Interviewer: What is the target, and where does the binder sit?

Designer: It is a DUF1854 domain-containing protein from Betaproteobacteria. The site consists mostly of loops and strands, with hydrophobic patches among charged residues. An 81-residue minibinder meets it mainly through its first and third helices.

Interviewer: The target sequence is: MNLQRDPFGRLLLDGEPVNPVRAHPISAPDEGLSLVGPDGHERAWVDRLSTCPEPARSLLQEELAQREFHPTVQRLVKVSTFSTPSEWTVETDRGPLQFVLKSEEDIRRLGGPGEGRLLITTSHGLMLFIADRWALDRASRRLLERFL

The starting binder is: SEFTADMWKKIEAADDKFYEMYKAEGGGGNFSKALLEEMLKTYSDYLAAVRAQKPDSMPRRQALSLLEAQVLFAKRRLKLY

The predicted pose of the binder on its target:
């Protein structure tokens, strides 16, 4: 798969702009990506993002993060308790948020073992993304680890 | 009406159901006509319901984005039949 960015930041497949769309955005977000061209036709199918070689895998992940309305957690400010339900205050790239984590099962690990990508489903249905839990600051990692 | 956790639960349940149907039919990028028709109907119904809701909110915007993408995906794939 020949994916590149042009100088304007557009994701190109064989020189044509494409937009990745998840077929199973909640149950299996890394399975089934439809790469849609400017004419609205599917130009390629990616069966599993986890088996997609670099640099294509990172380019697709970056494009999905930019186009999807998923706030990305930058810092955990506080948690009300270390047992669920727990009220979390976080800073995201879309602003600060408060939500209730109803169950530890609402934190889903994405990708393979040892990867730091997490998806959090809040009590109000909003999905939050942690791009890499290992890249969070120390205080955030300490709070997060209590729920993993 | 207002976007609620109940609507999100419906969306999550649909996503889970369609993923299980997709896997049961062999996966690998193959979506049966029947599966796509059911996806299109369900997500179109949910999309219409969410579009009628007010006021605008972050969870509502996320649901709209997801539902619009799913409706278009199903429509694109159905054109192959």
């Amino acid at each position: 798969m020949n994916l590149q960015r042009d100088p304007f930041g557009r994701l190109l497949l064989d020189g044509e702009p494409v937009n990745p769309v998840r077929a199973h955005p909640i149950s299996a977000p890394d399975e089934g990506l439809s790469l849609v061209g400017p004419d609205g036709h599917e130009r390629a199918w990616v069966d599993r993002l986890s088996t997609c070689p670099e640099p294509a895998r990172s380019l697709l992940q970056e494009e999905l993060a930019q186009r999807e309305f998923h706030p990305t957690v930058q810092r955990l400010v506080k948690v009300s308790t270390f047992s669920t339900p727990s009220e979390w205050t976080v800073e995201t790239d879309r602003g600060p948020l408060q939500f209730v984590l109803k169950s530890e099962e609402d934190i889903r690990r994405l990708g393979g073992p040892g990867e730091g990508r997490l998806l959090i489903t809040t009590s109000h249905g909003l999905m939050l993304f942690i791009a890499d839990r290992w890249a969070l600051d120390r205080a955030s990692r300490r709070l997060l680890e209590r729920f993993l | 009406s207002e976007f609620t956790a109940d609507m999100w639960k419906k969306i999550e349940a649909a996503d889970d159901k369609f993923y299980e149907m997709y896997k049961a039919e062999g996966g690998g990028g193959n979506f049966s006509k029947a599966l796509l028709e059911e996806m299109l109907k369900t997500y179109s119904d949910y999309l219409a319901a969410v579009r009628a809701q007010k006021p605008d909110s972050m969870p509502r915007r996320q649901a709209l984005s997801l539902l619009e993408a799913q409706v278009l995906f199903a429509k694109r794939r159905l054109k192959l039949y």

How should we read the comparisons?

Designer: All structures and outcomes here are computed predictions, untested by experiment. Each step is compared with the template, meaning the best design so far.

Interviewer: Does E12V/A69S/R76V enhance binding?

Designer: Yes, it enhances predicted binding and becomes the template. In the binder's first helix, V12 keeps the glutamate's contact with target I26 and adds R108 and L119. In the third, V76 touches target V36, as arginine did, and also E42, while S69, like alanine, only grazes V21. Compact hydrophobic side chains plausibly suit these patches, though no single edit can take the credit.

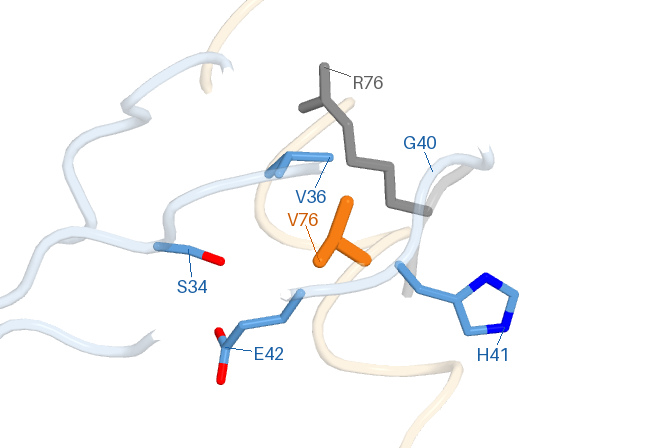
R76V near target V36 and E42, with the old side chain gray, the new one orange and target residues blue. Dashes in these pictures mark polar contacts in a single prediction; the discussion ignores those that don't recur across predictions.

Interviewer: After K9E/F73R, does binding go down?

Designer: Yes, predicted binding goes down. Binder position 9, in the first helix, loses its salt bridge to target D106. In the third helix, R73 gains a hydrogen bond to the target's A23 backbone but gives up phenylalanine's packing against W45. Either loss could matter.

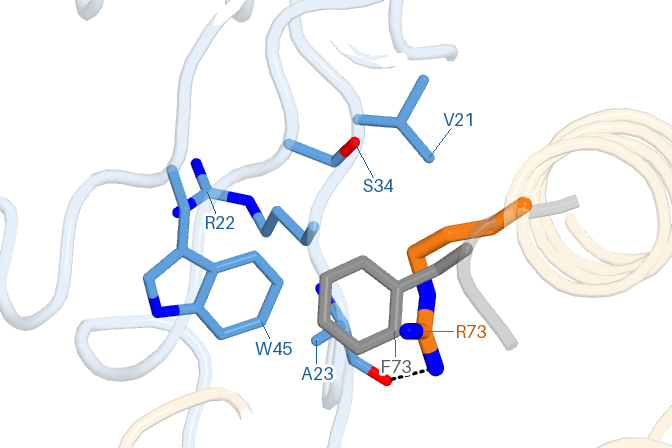
F73R beside target A23, S34 and W45.

Interviewer: Does R77W/K79Q reduce the binder's hold?

Designer: No, the modelled hold is about the same, so the template stays. Late in the third helix, W77 still lies against target W45 and replaces a salt bridge to E42 with a hydrogen bond. Binder Q79 keeps the bond to target G40's backbone and trades packing against H41 for a hydrogen bond. These look like even exchanges.

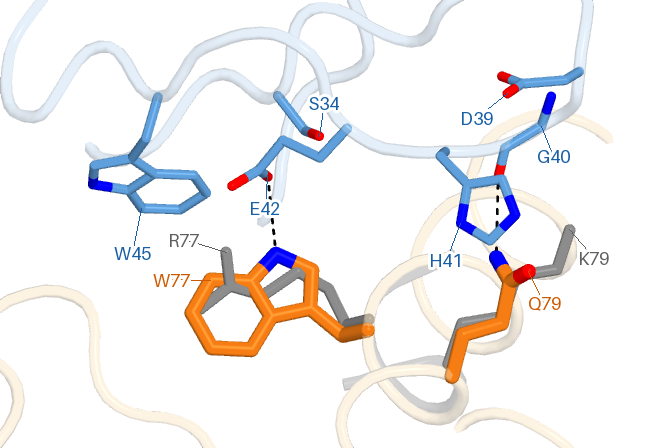
R77W/K79Q among target G40, H41, E42 and W45.

Interviewer: Would Y19Q/S65T be expected to raise or lower binding?

Designer: Neither, most likely. In the first helix, Q19 loses tyrosine's hydrogen bond to target E31 but still covers H24, S27 and A28, suggesting that bond is dispensable. Binder position 65 only skims target R67 with either side chain.

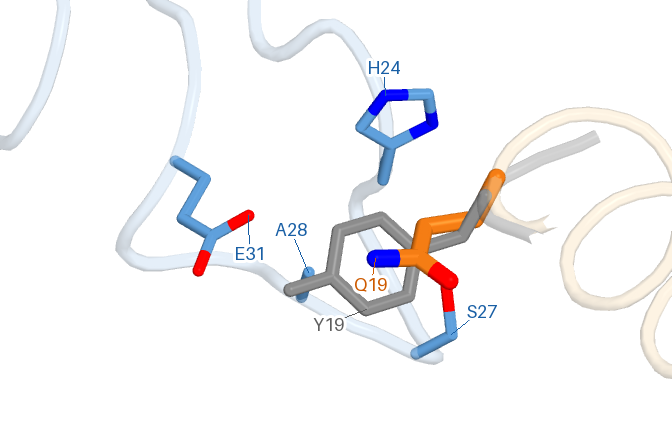
Y19Q beside target H24, S27, A28 and E31.

Interviewer: Does M39I/V76W enhance binding?

Designer: No, it greatly reduces predicted binding. Binder W76 leaves target V36 and lies against H41 and E42, while I39, in the second helix, loses a faint contact with target A23. Tryptophan may be too bulky for valine's place on the strand, although the edits are not separated.

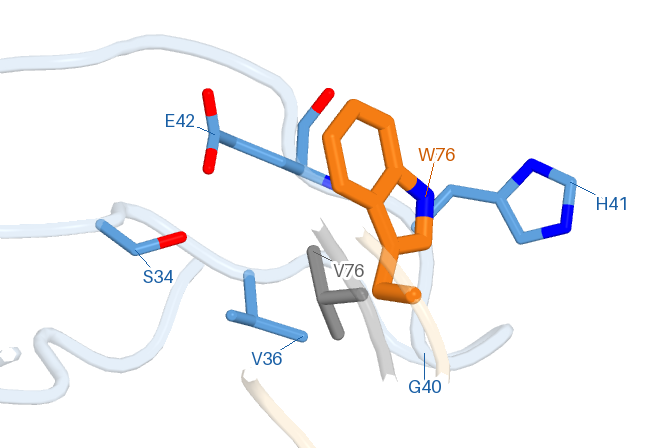
V76W near target V36, H41 and E42.

Interviewer: With S69A/V76F, does binding drop?

Designer: Yes, it is predicted to drop. Binder position 69 remains marginal. F76 keeps target V36 but exchanges E42 for G40, and binder K79 loses its contacts with G40 and H41. The ring may be crowding out its neighbour.

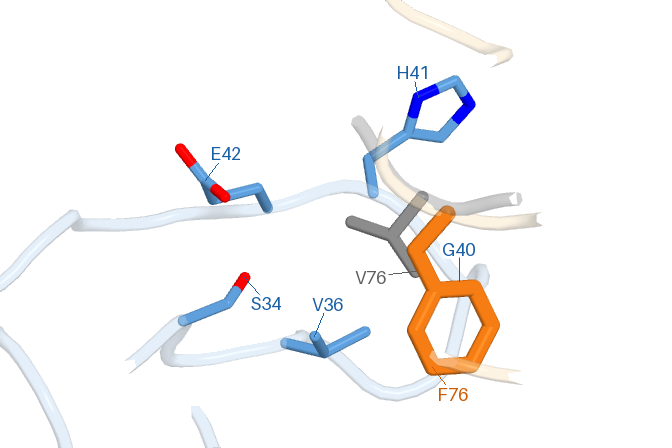
V76F near target V36, G40 and H41.

Interviewer: Does F3Q/F73K/R77H loosen the hold?

Designer: Yes, the computed hold is reduced. Near the binder's N-terminus, Q3 loses phenylalanine's contact with target G125. Binder K73 no longer reaches target S34 or W45, and H77 makes a hydrogen bond to E42 in place of the salt bridge. Lost hydrophobic packing is a plausible cause.

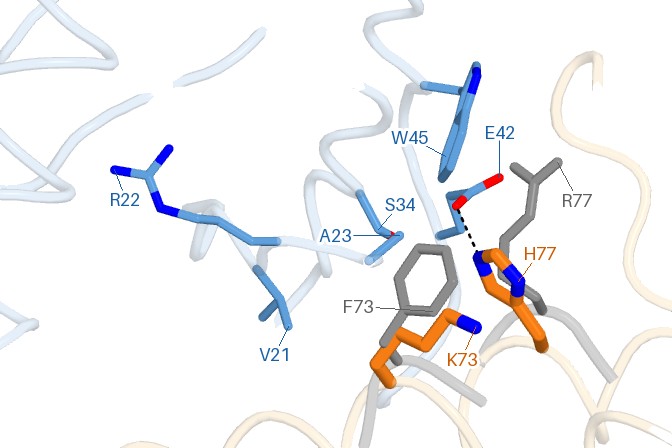
F73K/R77H near target S34, E42 and W45.

Interviewer: Relative to the template, would Q62R/Q70D/F73T raise or lower binding?

Designer: Lower it sharply, the prediction says. All three sit in the binder's third helix. R62 loses glutamine's hydrogen bonds to the backbone of target F69 and M127, retaining only contact with L126. D70 loses the bond to target A23. T73 bonds to the target's R22 backbone but leaves V21, S34 and W45. The cost may be spread along the helix.

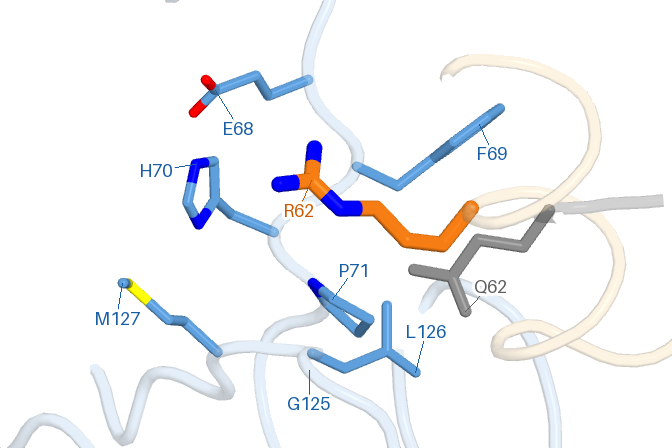
Q62R among target F69, L126 and M127.

Interviewer: Does W8M/S69D enhance binding?

Designer: Yes, it greatly enhances predicted binding, and both edits enter the template. In the first helix, M8 gives up tryptophan's hydrogen bond to target G125, keeps packing against G125 and M127, and adds T121. Binder D69 now rests against target V21 and forms a salt bridge with R67, despite the like charge of E68 nearby. A more adaptable side chain and a new charge pair could each contribute.

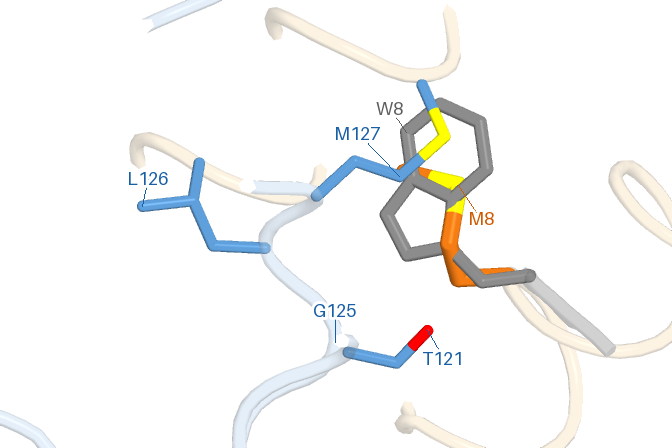
W8M beside target T121, G125 and M127.

Interviewer: After D16G/Q70M, does binding go down?

Designer: No, predicted binding stays level, and the template is kept. G16, in the first helix, loses a salt bridge to target R108. Binder M70 still touches target P25 but drops the bond to A23's backbone. Neither polar link appears essential.

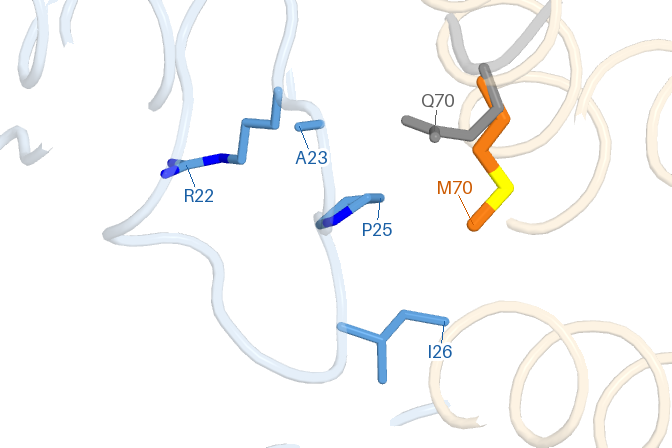
Q70M near target A23 and P25.

Interviewer: Does Y19N/Y22F weaken the hold?

Designer: No, the predicted hold is essentially unaffected. Both binder positions still lie against target H24. The shorter N19 loses target A28 and E31 but hydrogen-bonds to S27, while binder K23 pairs with E31, perhaps compensating.

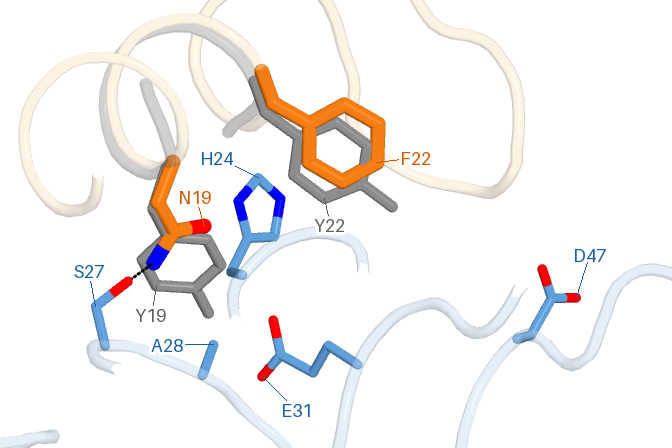
Y19N/Y22F beside target H24, S27 and E31.

Interviewer: Would F31A/M39E/D69S be expected to raise or lower binding?

Designer: Neither; it is expected to stay about the same. In the binder's loop, A31 loses phenylalanine's contacts with target A23, H24 and W45. E39 makes no lasting contact, and S69 loses the salt bridge to target R67. Binder F73 picks up target V21 and R22, but the contacts don't really explain such tolerance. It does caution against crediting the earlier gain to D69 alone.

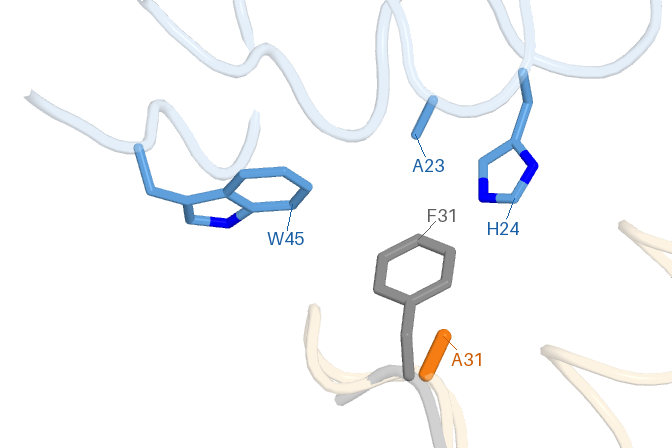
F31A near target A23, H24 and W45.

Interviewer: Does P59L/D69P/R77E improve binding?

Designer: No, it reduces modelled binding. Early in the third helix, L59 keeps target G125 and L126 but loses H124. P69 drops the bridge to target R67 and may strain the helix. E77 leaves target W45 and puts a negative charge beside E42, where arginine formed a salt bridge. Any of these could contribute.

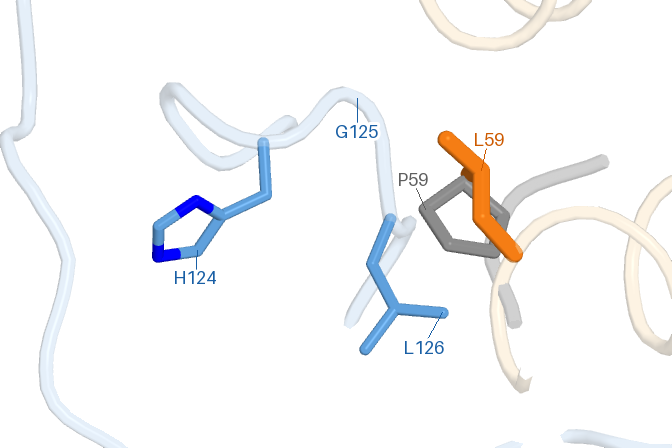
P59L beside target H124, G125 and L126.

Interviewer: With M8Q/L66V, does binding fall?

Designer: No, it stays level in the prediction. Binder Q8 loses target T121 but remains against G125 and M127, adding a hydrogen bond to G125's backbone. In the third helix, the shorter V66 largely withdraws from target P25 and I26. The changes may be minor or may offset each other.

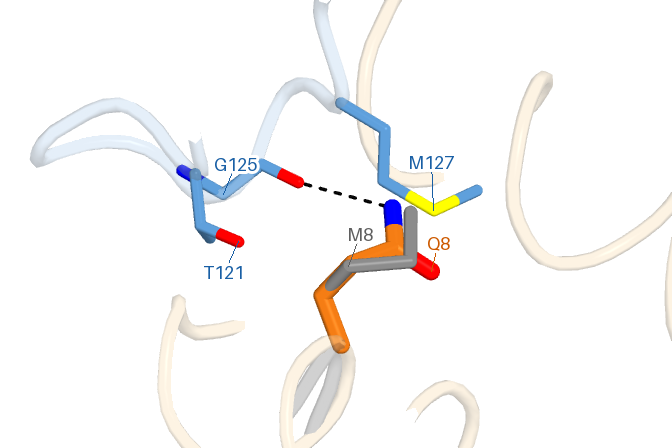
M8Q near target T121, G125 and M127.

Interviewer: Does Y19H/Q62W reduce the hold?

Designer: Yes, the predicted hold is much reduced. Binder H19 preserves most of tyrosine's contacts, including the bond to target E31, so suspicion falls on W62. It touches target F69 and L126 but loses the backbone bonds and the packing against M127. Its large, rigid ring may fit poorly there.

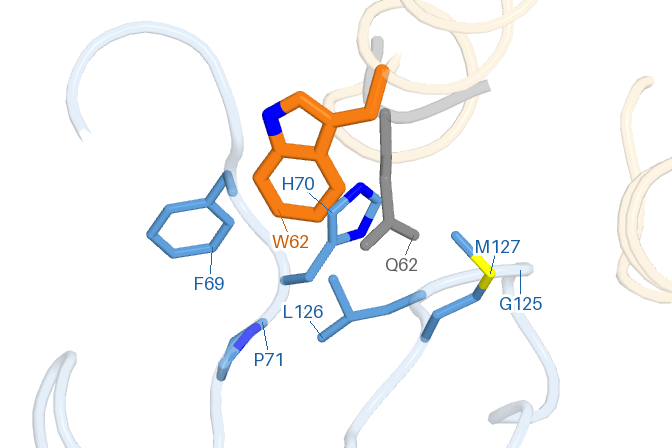
Q62W among target F69, L126 and M127.

Interviewer: Would M8Q/D69E/L72M raise or lower binding?

Designer: Neither; computed binding hardly moves. Binder Q8 again trades target T121 for a bond to G125. E69 loses packing against target V21 but preserves the bridge to R67, as a longer acid can. Binder M72, like leucine, only brushes the target.

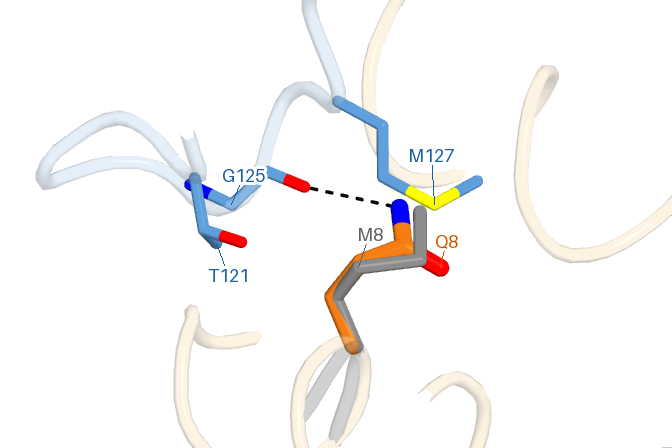
M8Q beside target T121, G125 and M127.

Interviewer: Does Q62M/V76I enhance binding?

Designer: No, predicted binding is about unaltered, so the template stands. Binder M62 lacks glutamine's backbone bonds yet nestles against target F69, P71, L126 and M127. That suggests a slender, neutral shape matters more than the bonds themselves. I76, branched like valine, keeps target V36 and E42.

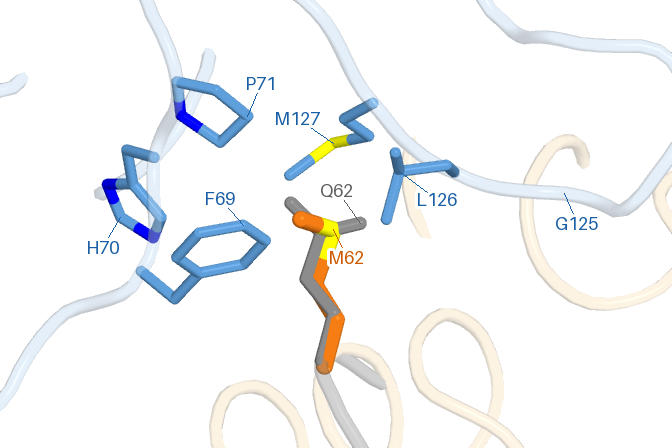
Q62M among target F69, P71, L126 and M127.

Interviewer: After F3L/Q62F, does binding go down?

Designer: Yes, predicted binding goes down steeply. Binder L3 loses target G125. F62 touches target F69 and M127 but loses L126 and the backbone bonds, and the first helix sheds some packing against target T121 and R108. This again suggests that a ring fits badly at 62, though L3 may share the blame.

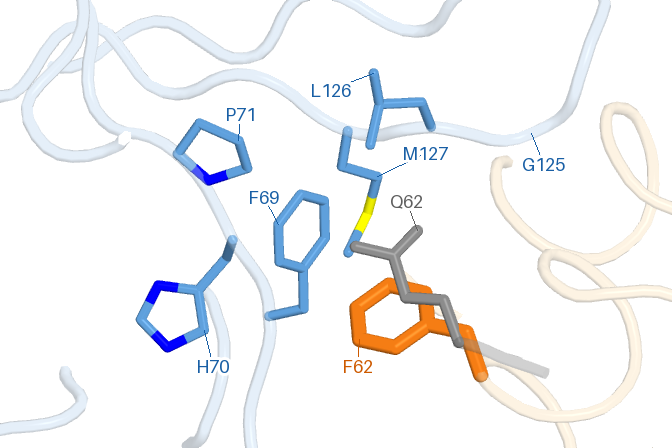
Q62F near target F69, L126 and M127.

Interviewer: Does G28K/F73L/Y81Q loosen the hold?

Designer: No, the modelled hold is much the same. Binder K28, in a loop, only grazes target W45 and D47, and terminal position 81 stays unengaged. L73 keeps target A23 while losing S34 and W45. Reaching W45 from here therefore seems optional, and staying hydrophobic may matter more.

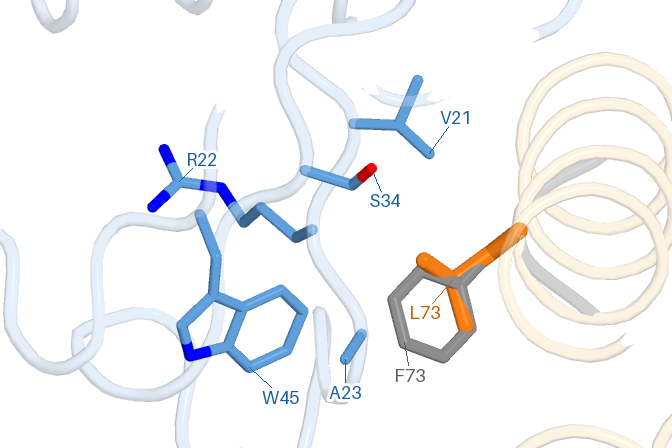
F73L beside target A23, S34 and W45.

Interviewer: Which design is best overall?

Designer: The template carrying W8M/E12V/A69D/R76V relative to the start. It is predicted to bind far better than the starting design, with a confidently modelled interface.

Its sequence is: SEFTADMMKKIVAADDKFYEMYKAEGGGGNFSKALLEEMLKTYSDYLAAVRAQKPDSMPRRQALSLLEDQVLFAKVRLKLY

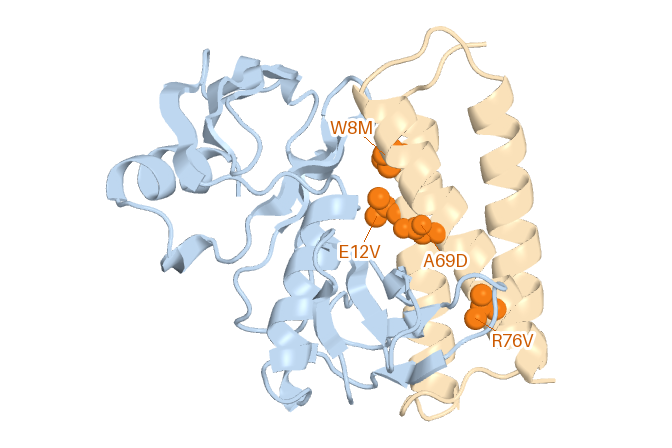
The whole final complex, with the target pale blue, the binder pale orange and the side chains of W8M/E12V/A69D/R76V as orange spheres.

Interviewer: What does this target want from a binder?

Designer: Since the edits come in groups, each preference is an inference. On the binder's first helix, the predictions favor flexible methionine or glutamine at 8, against target G125 and M127, and valine at 12, against I26 and L119. Binder K9 pairs with target D106, D15 bonds to the backbone of target I26 and S27, and positions 19 and 22 cover target H24 with some freedom of side chain.

On the third helix, they favor glutamine or methionine at 62, between target F69 and M127; phenylalanine or leucine at 73, over target A23; and valine or isoleucine at 76, on target V36. An acid at 69 complements target R67, though serine is tolerated, and arginine or tryptophan at 77 spans target E42 and W45.

The predictions weigh most against designs with aromatic rings or arginine at binder position 62, or tryptophan at 76. They also disfavor those with phenylalanine at 76, charged or polar residues at 73, proline at 69, or glutamate at 9 or 77, facing the target's own acids.